Designing a minibinder against glycine cleavage system H protein

The binder covers a patch of strands, loops and helix on glycine cleavage system H protein from Bacteroidota, where hydrophobic side chains lie among charged ones. The binder itself has 65 residues and two helices. All structures and binding outcomes here come from prediction, not measurement.

Target sequence, possibly one domain of the protein: MELPKDLHYFKEHTWVRIENKTATVGITAFAQKELGEIVYVDLPNVNHNFKQDEVFGSVEAIKTVSDLFMPLSGKIIETNEQLLKEPTLVNSNPFDNGWMVKIEIEDLRETENLLTAEQYAQLNN

Starting binder: SYYDFEEGIYRLILRKMLKRTERKIEATKRELKDAEGDPENRKRLEMKLEALKKFRKIVREVMSQ

Backbone model:
Amino acid sequence: MELPKDLHYFKEHTWVRIENKTATVGITAFAQKELGEIVYVDLPNVNHNFKQDEVFGSVEAIKTVSDLFMPLSGKIIETNEQLLKEPTLVNSNPFDNGWMVKIEIEDLRETENLLTAEQYAQLNN
Amino acid sequence: SYYDFEEGIYRLILRKMLKRTERKIEATKRELKDAEGDPENRKRLEMKLEALKKFRKIVREVMSQ
Repeated sequence: MELPKDLHYFKEHTWVRIENKTATVGITAFAQKELGEIVYVDLPNVNHNFKQDEVFGSVEAIKTVSDLFMPLSGKIIETNEQLLKEPTLVNSNPFDNGWMVKIEIEDLRETENLLTAEQYAQLNN
Repeated sequence: SYYDFEEGIYRLILRKMLKRTERKIEATKRELKDAEGDPENRKRLEMKLEALKKFRKIVREVMSQ
């Protein structure tokens, strides 16, 4: 699976789609492949705040749990409730229907700490 | 043996996962009690509780293996 070029990436395997002062966050195709079939996604409530690199949730597979690290500081404004019914969307469609949270970005300058698709690919090869 | 040691670590991970999940179930039940009068939030919490119970069942089944 290829890495979308229009996204930003974080070293802890989250991706970010930035749209003005909001962002959509999920995990990469690499991360979900390493975890195997996901059976539960633990996400925070809306209106909670997280700092860049803070754990905001977890992805739970049968033999593995992986923490989810916030790629940009922000407040949760929406969670993907479809993942409560169909957590395997993270496996089958990680960059689209498998999105996890939407945030209101606290500090756009933090984007300088994110990776391009090329940089992320080099780090994980 | 190495296999016995690795199996022991795996069983420990599953046990911790089960305890964490059970704590989340109890926390979600408490949130449901506090969500009276908020039907959209109650629906979300009920979906979350159902998902957690399904996950717990899977972990328990794997542990019994």

Each candidate is made from the running best, initially the starting binder. Substitutions always refer to the binder.

1. Does the Y3S candidate bind better or worse than the running best? Neither; predicted binding is about the same. Neither tyrosine nor serine makes steady contact with the target from this early position in helix 1. The tyrosine stays.

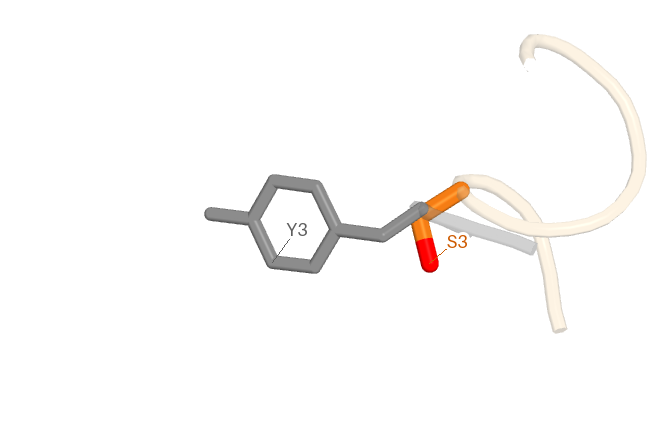
Y3S, with the old side chain gray and the new one orange; target residues, otherwise blue, are too distant to be drawn. The close-ups each come from a single predicted structure, whose polar contacts are dashed; the text goes by what most predictions agree on, which may be fewer bonds.

2. Does K48Y reduce binding? Yes, it reduces predicted binding. The lysine in helix 2 rests against target L84, whereas the tyrosine candidate cannot be placed reliably on the target. A flexible, charged chain may suit this spot better than a ring.

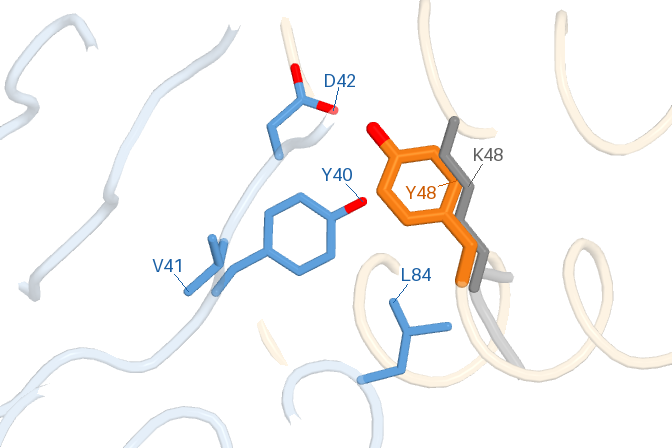
K48Y laid onto the earlier pose, near target Y40, V41, D42 and L84.

3. After Y10L+K48L+L52I, does the binder hold on more or less avidly? Less avidly, the prediction suggests. The original residues touch target K63, L84 and Y40, respectively. The candidate's placement is uncertain, and no single substitution can be blamed.

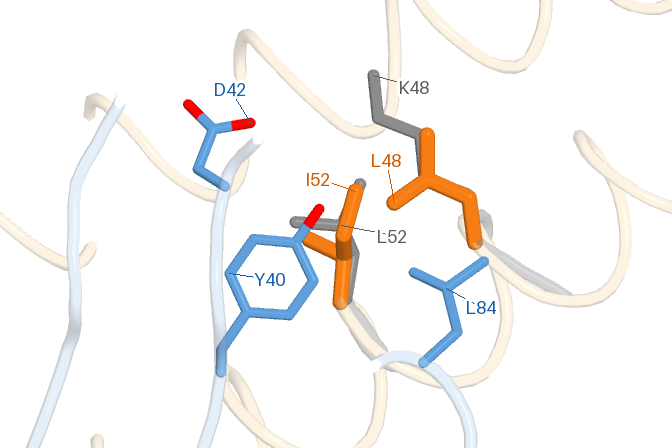
K48L+L52I laid onto the earlier pose, near target Y40, D42 and L84.

4. Does K48L+L52Y+F55H make the binder less sticky? Yes, it is predicted to be less sticky. Beforehand, binder K48 meets target L84, L52 meets target Y40, and F55 covers target V39, Y40 and E60. A polar histidine may suit that largely hydrophobic patch poorly, but no dependable arrangement emerges to support this.

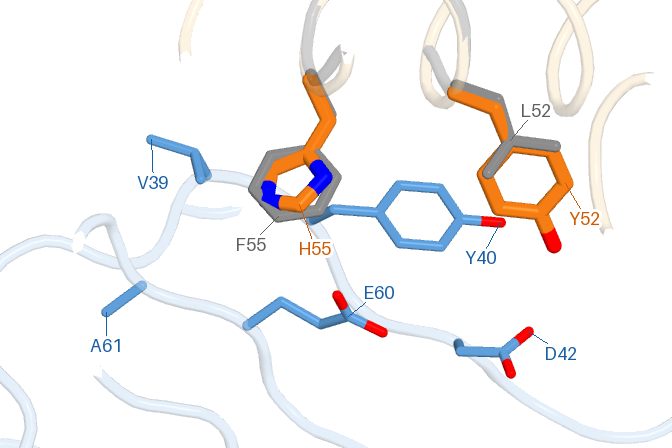
L52Y+F55H laid onto the earlier pose, near target V39, Y40, D42 and E60.

5. Is binding better or worse with I13H+M47L? Better; predicted binding improves, and both substitutions carry forward. In helix 1, I13 only grazes target K63. Histidine's polar ring hydrogen-bonds to the backbone of target I62 and K63 and lies against K63 and T64. Leucine keeps methionine's contacts with target L84 and K85. The new bonds may explain the gain, though neither substitution is tested alone.

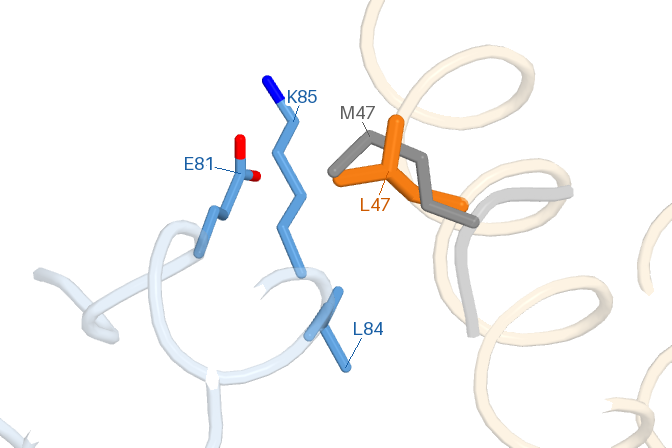
M47L beside target E81, L84 and K85.

6. Does Y10F+M17Y+V62A reduce binding? Yes, predicted binding falls sharply. Binder M17 and V62 both press on target I62, while Y10 skims target I62 and K63. Packing around that loop may be disturbed, but the new contacts cannot be established.

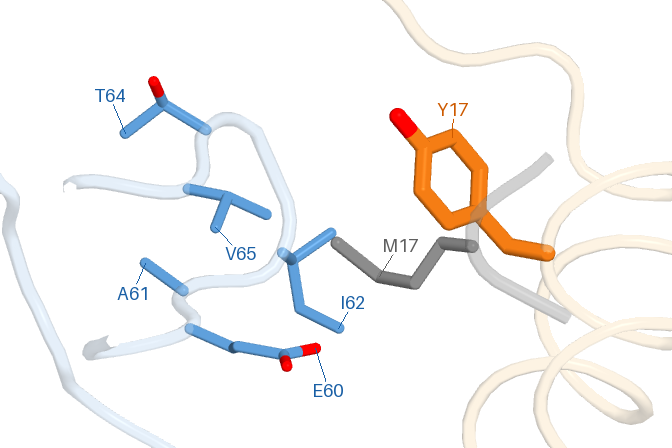
M17Y laid onto the earlier pose, near target A61, I62, T64 and V65.

7. After K48V+A51W, is binding more or less avid? Far less avid, by prediction. Binder A51 sits against target Y40 and L84, which K48 only brushes. Tryptophan is plausibly too large for alanine's space, although the candidate has no trustworthy placement and valine may contribute.

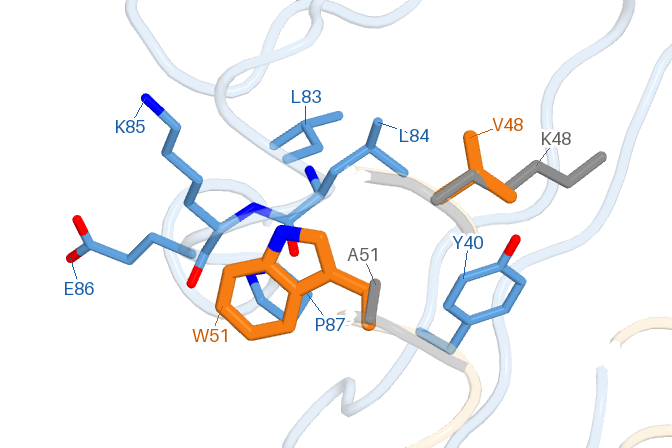
K48V+A51W laid onto the earlier pose, near target Y40, L84 and K85.

8. With L14I+E31K+F55Y, does the binder become less sticky? Yes, it is expected to. Binder L14 grazes target I62, E31 has no steady partner, and F55 covers target V39, Y40 and E60. Tyrosine's hydroxyl might be awkward there, but the uncertain pose and accompanying substitutions leave the cause open.

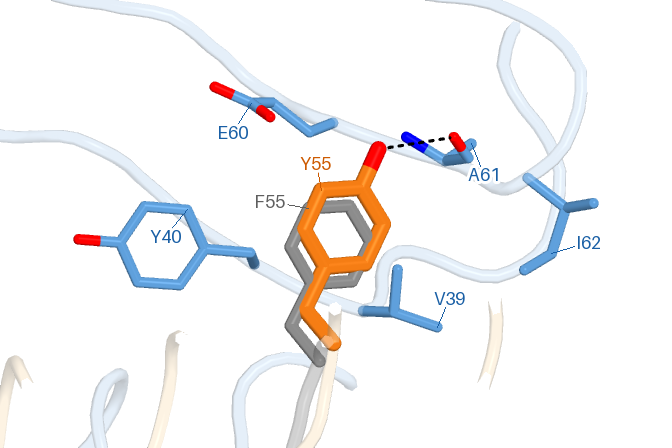
F55Y beside target V39, Y40, E60 and I62.

9. Does the L47V candidate bind better or worse? Worse; predicted binding drops. Leucine reaches from helix 2 to target L84 and K85, while the valine candidate lacks a reliable placement. Methionine also reaches those residues, so valine may be too short, or its branching may suit the helix less.

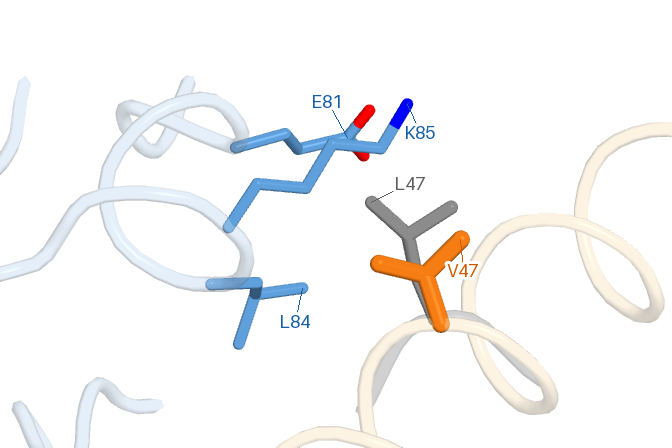
L47V beside target E81, L84 and K85.

10. Does L52V reduce binding? No, predicted binding holds. Valine leans on target Y40 as leucine does, although binder K24 loses its salt bridge to target E60. A smaller hydrophobic residue seems adequate here, but the running best keeps leucine.

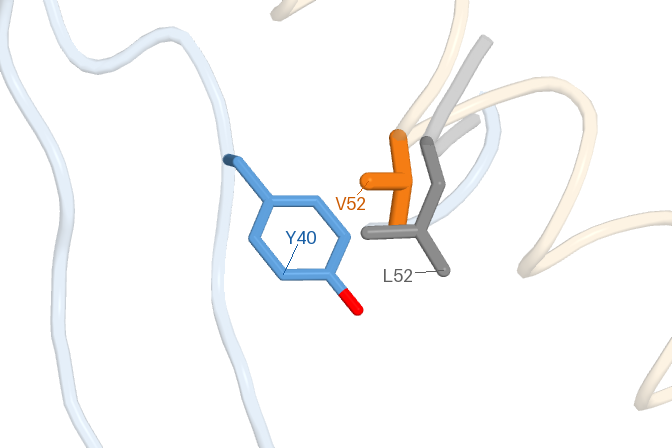
L52V beside target Y40.

11. After R44W, does the binder bind more or less avidly? Far more avidly, the prediction suggests, and the substitution is kept. Arginine in helix 2 offers a hydrogen bond to target N45, whereas tryptophan spreads across target L43, P44, N45, T79, E81 and L84. Its broad ring probably buries surface that arginine leaves open. Binder N41 also gains a hydrogen bond to target N45, and binder L47 shifts from target K85 to E81.

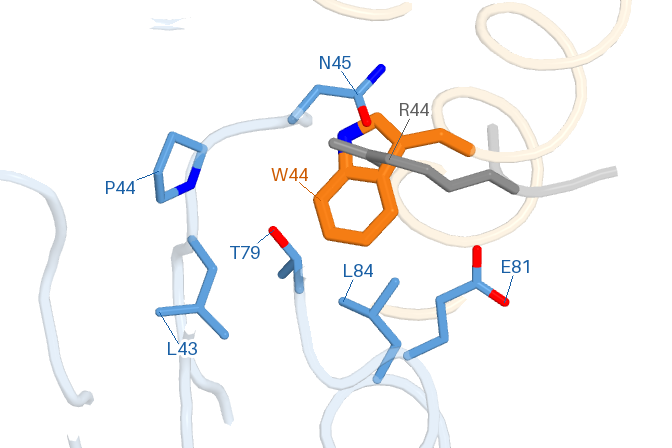
R44W among target L43, P44, N45, T79, E81 and L84.

12. Is the binder less sticky with L14A+K43Y+V62P? Yes, much less sticky in the prediction. Position 14 loses its faint touch on target I62, and position 43 still only grazes target E81. Proline gives up valine's packing against target I62, and binder H13 loses its hydrogen bond to that residue's backbone. Proline may distort the end of helix 2, though its effect is not isolated.

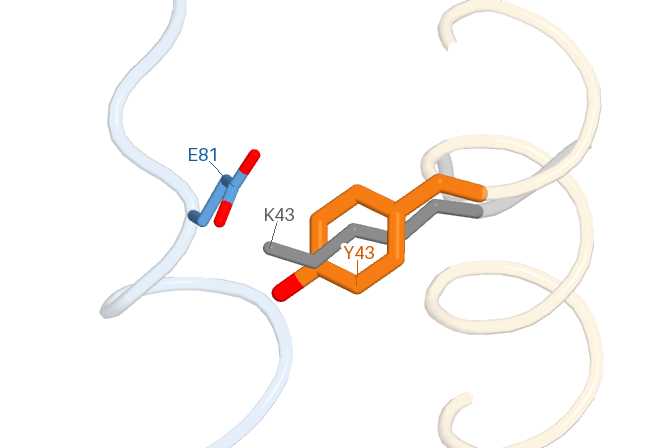
K43Y beside target E81.

13. Does Y10F+M17Y bind better or worse than the running best? Far worse; predicted binding drops steeply. Position 10 loses contact with target I62. At position 17, tyrosine keeps methionine's contact with I62, adds target A61 and V65, and hydrogen-bonds to the backbone of target A61 and T64. However, binder H13 comes off target K63, so the new contacts may displace more useful ones.

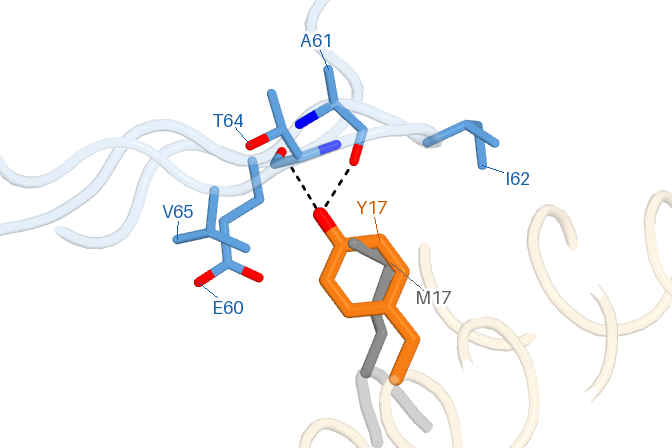
M17Y beside target A61, I62, T64 and V65.

14. Does H13I+W44L reduce binding? Yes, it greatly reduces predicted binding. Isoleucine loses histidine's backbone bond to target I62 and its contact with K63. Of tryptophan's broad footprint, leucine retains only target E81, and binder N41 loses its bond to target N45. Both helices seem to lose an anchor, though their shares cannot be separated.

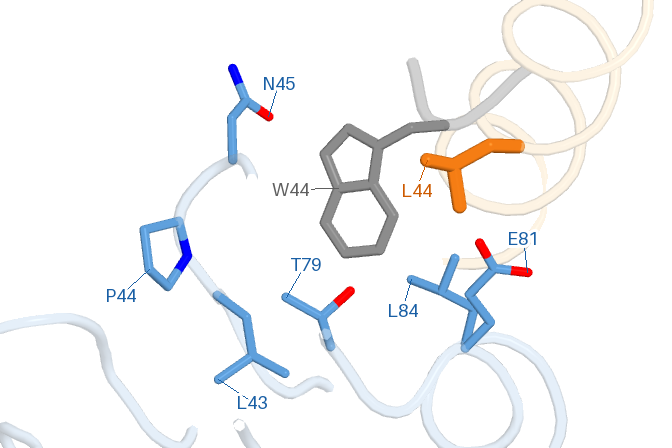
W44L among target L43, P44, N45, T79, E81 and L84.

15. After L14A+R20E+F55W, is binding more or less avid? Much less avid, as modelled. Alanine loses a glancing contact with target I62. Glutamate removes the salt bridge from binder R20 to target E60 and may repel that acid. Tryptophan keeps phenylalanine's contacts, reaches target I62 and hydrogen-bonds to E60, yet these additions do not rescue the combination.

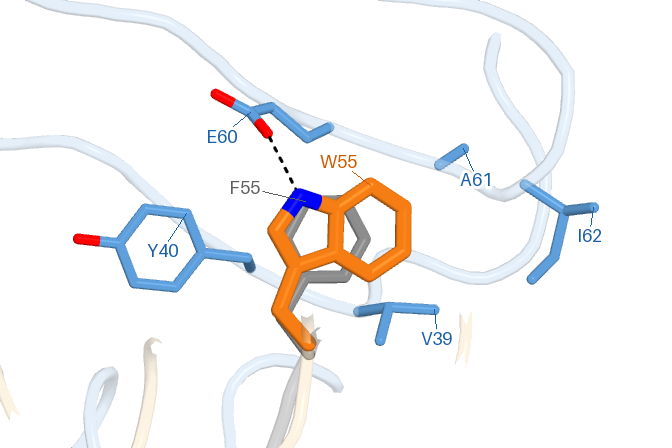
F55W beside target V39, Y40, E60 and I62.

16. Does M17Y alone make the binder less sticky? Yes, it is predicted to be far less sticky. Tyrosine keeps contact with target I62, while touching target T64 and V65 and bonding to their backbone. Meanwhile, target I62 loses both its hydrogen bond from binder H13 and its packing with binder V62. The bulky ring appears to disrupt its neighbours' hold on the loop.

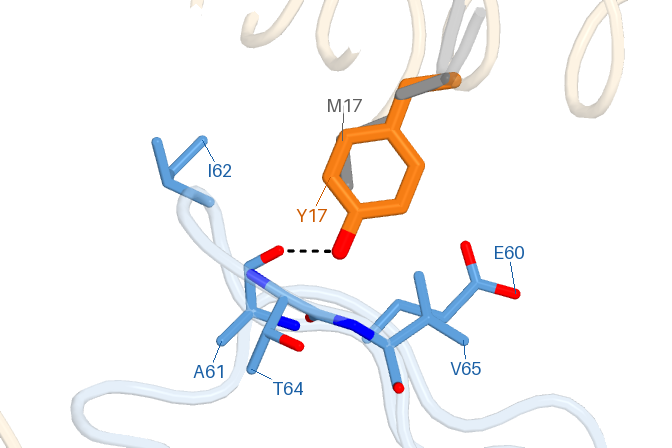
M17Y beside target I62, T64 and V65.

17. Is binding better or worse with P39G+N41M+V59I? Better; computed binding improves, and all three carry forward. Methionine replaces asparagine's hydrogen bond to target N45 with packing, while binder E31 and W44 now hydrogen-bond to N45. Binder K24 also settles against target D42. Position 39 has no steady contact either way, and position 59 loses a faint one with target I62. Rearrangement around N45 may help, but individual credit is uncertain.

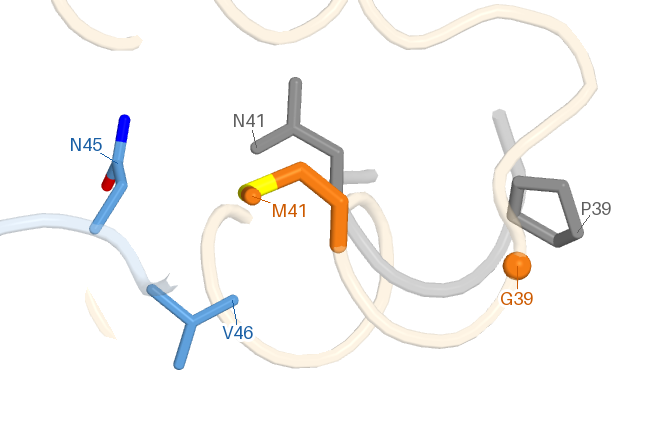
P39G+N41M near target N45 and V46.

18. Does I9E+Y10F+I58L reduce binding? No, it increases predicted binding, and the candidate becomes the running best. Phenylalanine rests on target I62 and K63, which tyrosine only skims. Leucine keeps isoleucine's contact with target I62 and adds V39, while position 9 remains without a steady partner. Closer hydrophobic packing is a plausible explanation, though no substitution is isolated.

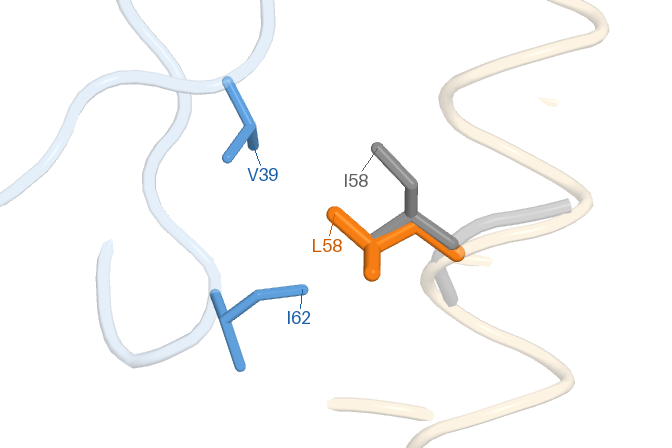
I58L beside target V39 and I62.

19. After E46K, does the binder bind more or less avidly? Apparently neither; predicted binding looks unchanged. Neither side chain at this helix 2 position engages the target steadily, which probably explains why reversing the charge matters little. The glutamate stays.

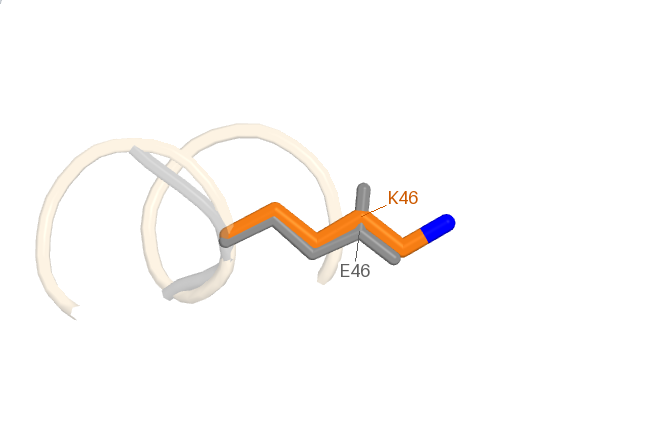
E46K, with no target residue close enough to be drawn.

The overall best is candidate 18, carrying I9E+Y10F+I13H+P39G+N41M+R44W+M47L+I58L+V59I. Its interface is modelled with confidence, and it is predicted to bind far better than the starting binder.

Final binder: SYYDFEEGEFRLHLRKMLKRTERKIEATKRELKDAEGDGEMRKWLELKLEALKKFRKLIREVMSQ

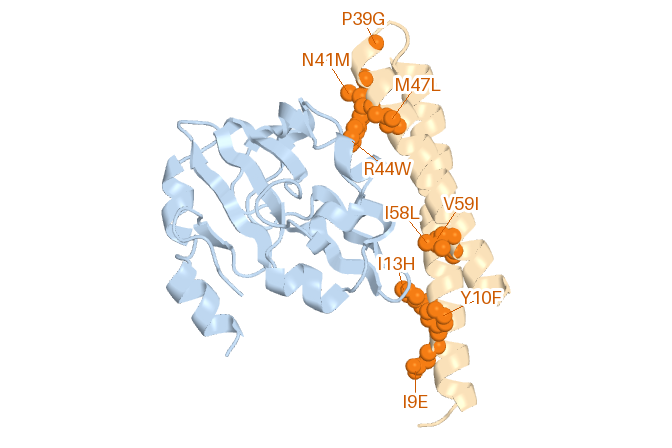
The final complex, with the target pale blue, the binder pale orange and side chains that differ from the start as orange spheres.

The predictions favor a broad aromatic residue at binder position 44, where tryptophan covers target L43, T79, E81 and L84. Along helix 2, they favor leucine over valine at 47 and accept either at 52. The best design also keeps a small A51 against target Y40 and L84, and an aromatic F55 over target V39 and Y40. Around target I62, the favored combination is histidine at 13 for backbone hydrogen bonding, with hydrophobic F10, L58 and V62. Positive binder residues R20, K24 and K48 pair with the target's acidic D42 and E60, while binder E31 and M41 engage target N45.

The predictions argue against tyrosine at 17 or 48. Bulk at 51, an acid at 20, proline at 62 and replacements for F55 also fare poorly, though only tested in combinations. Above all, they favor new contacts that leave the binder's hold on the target's I62 loop intact.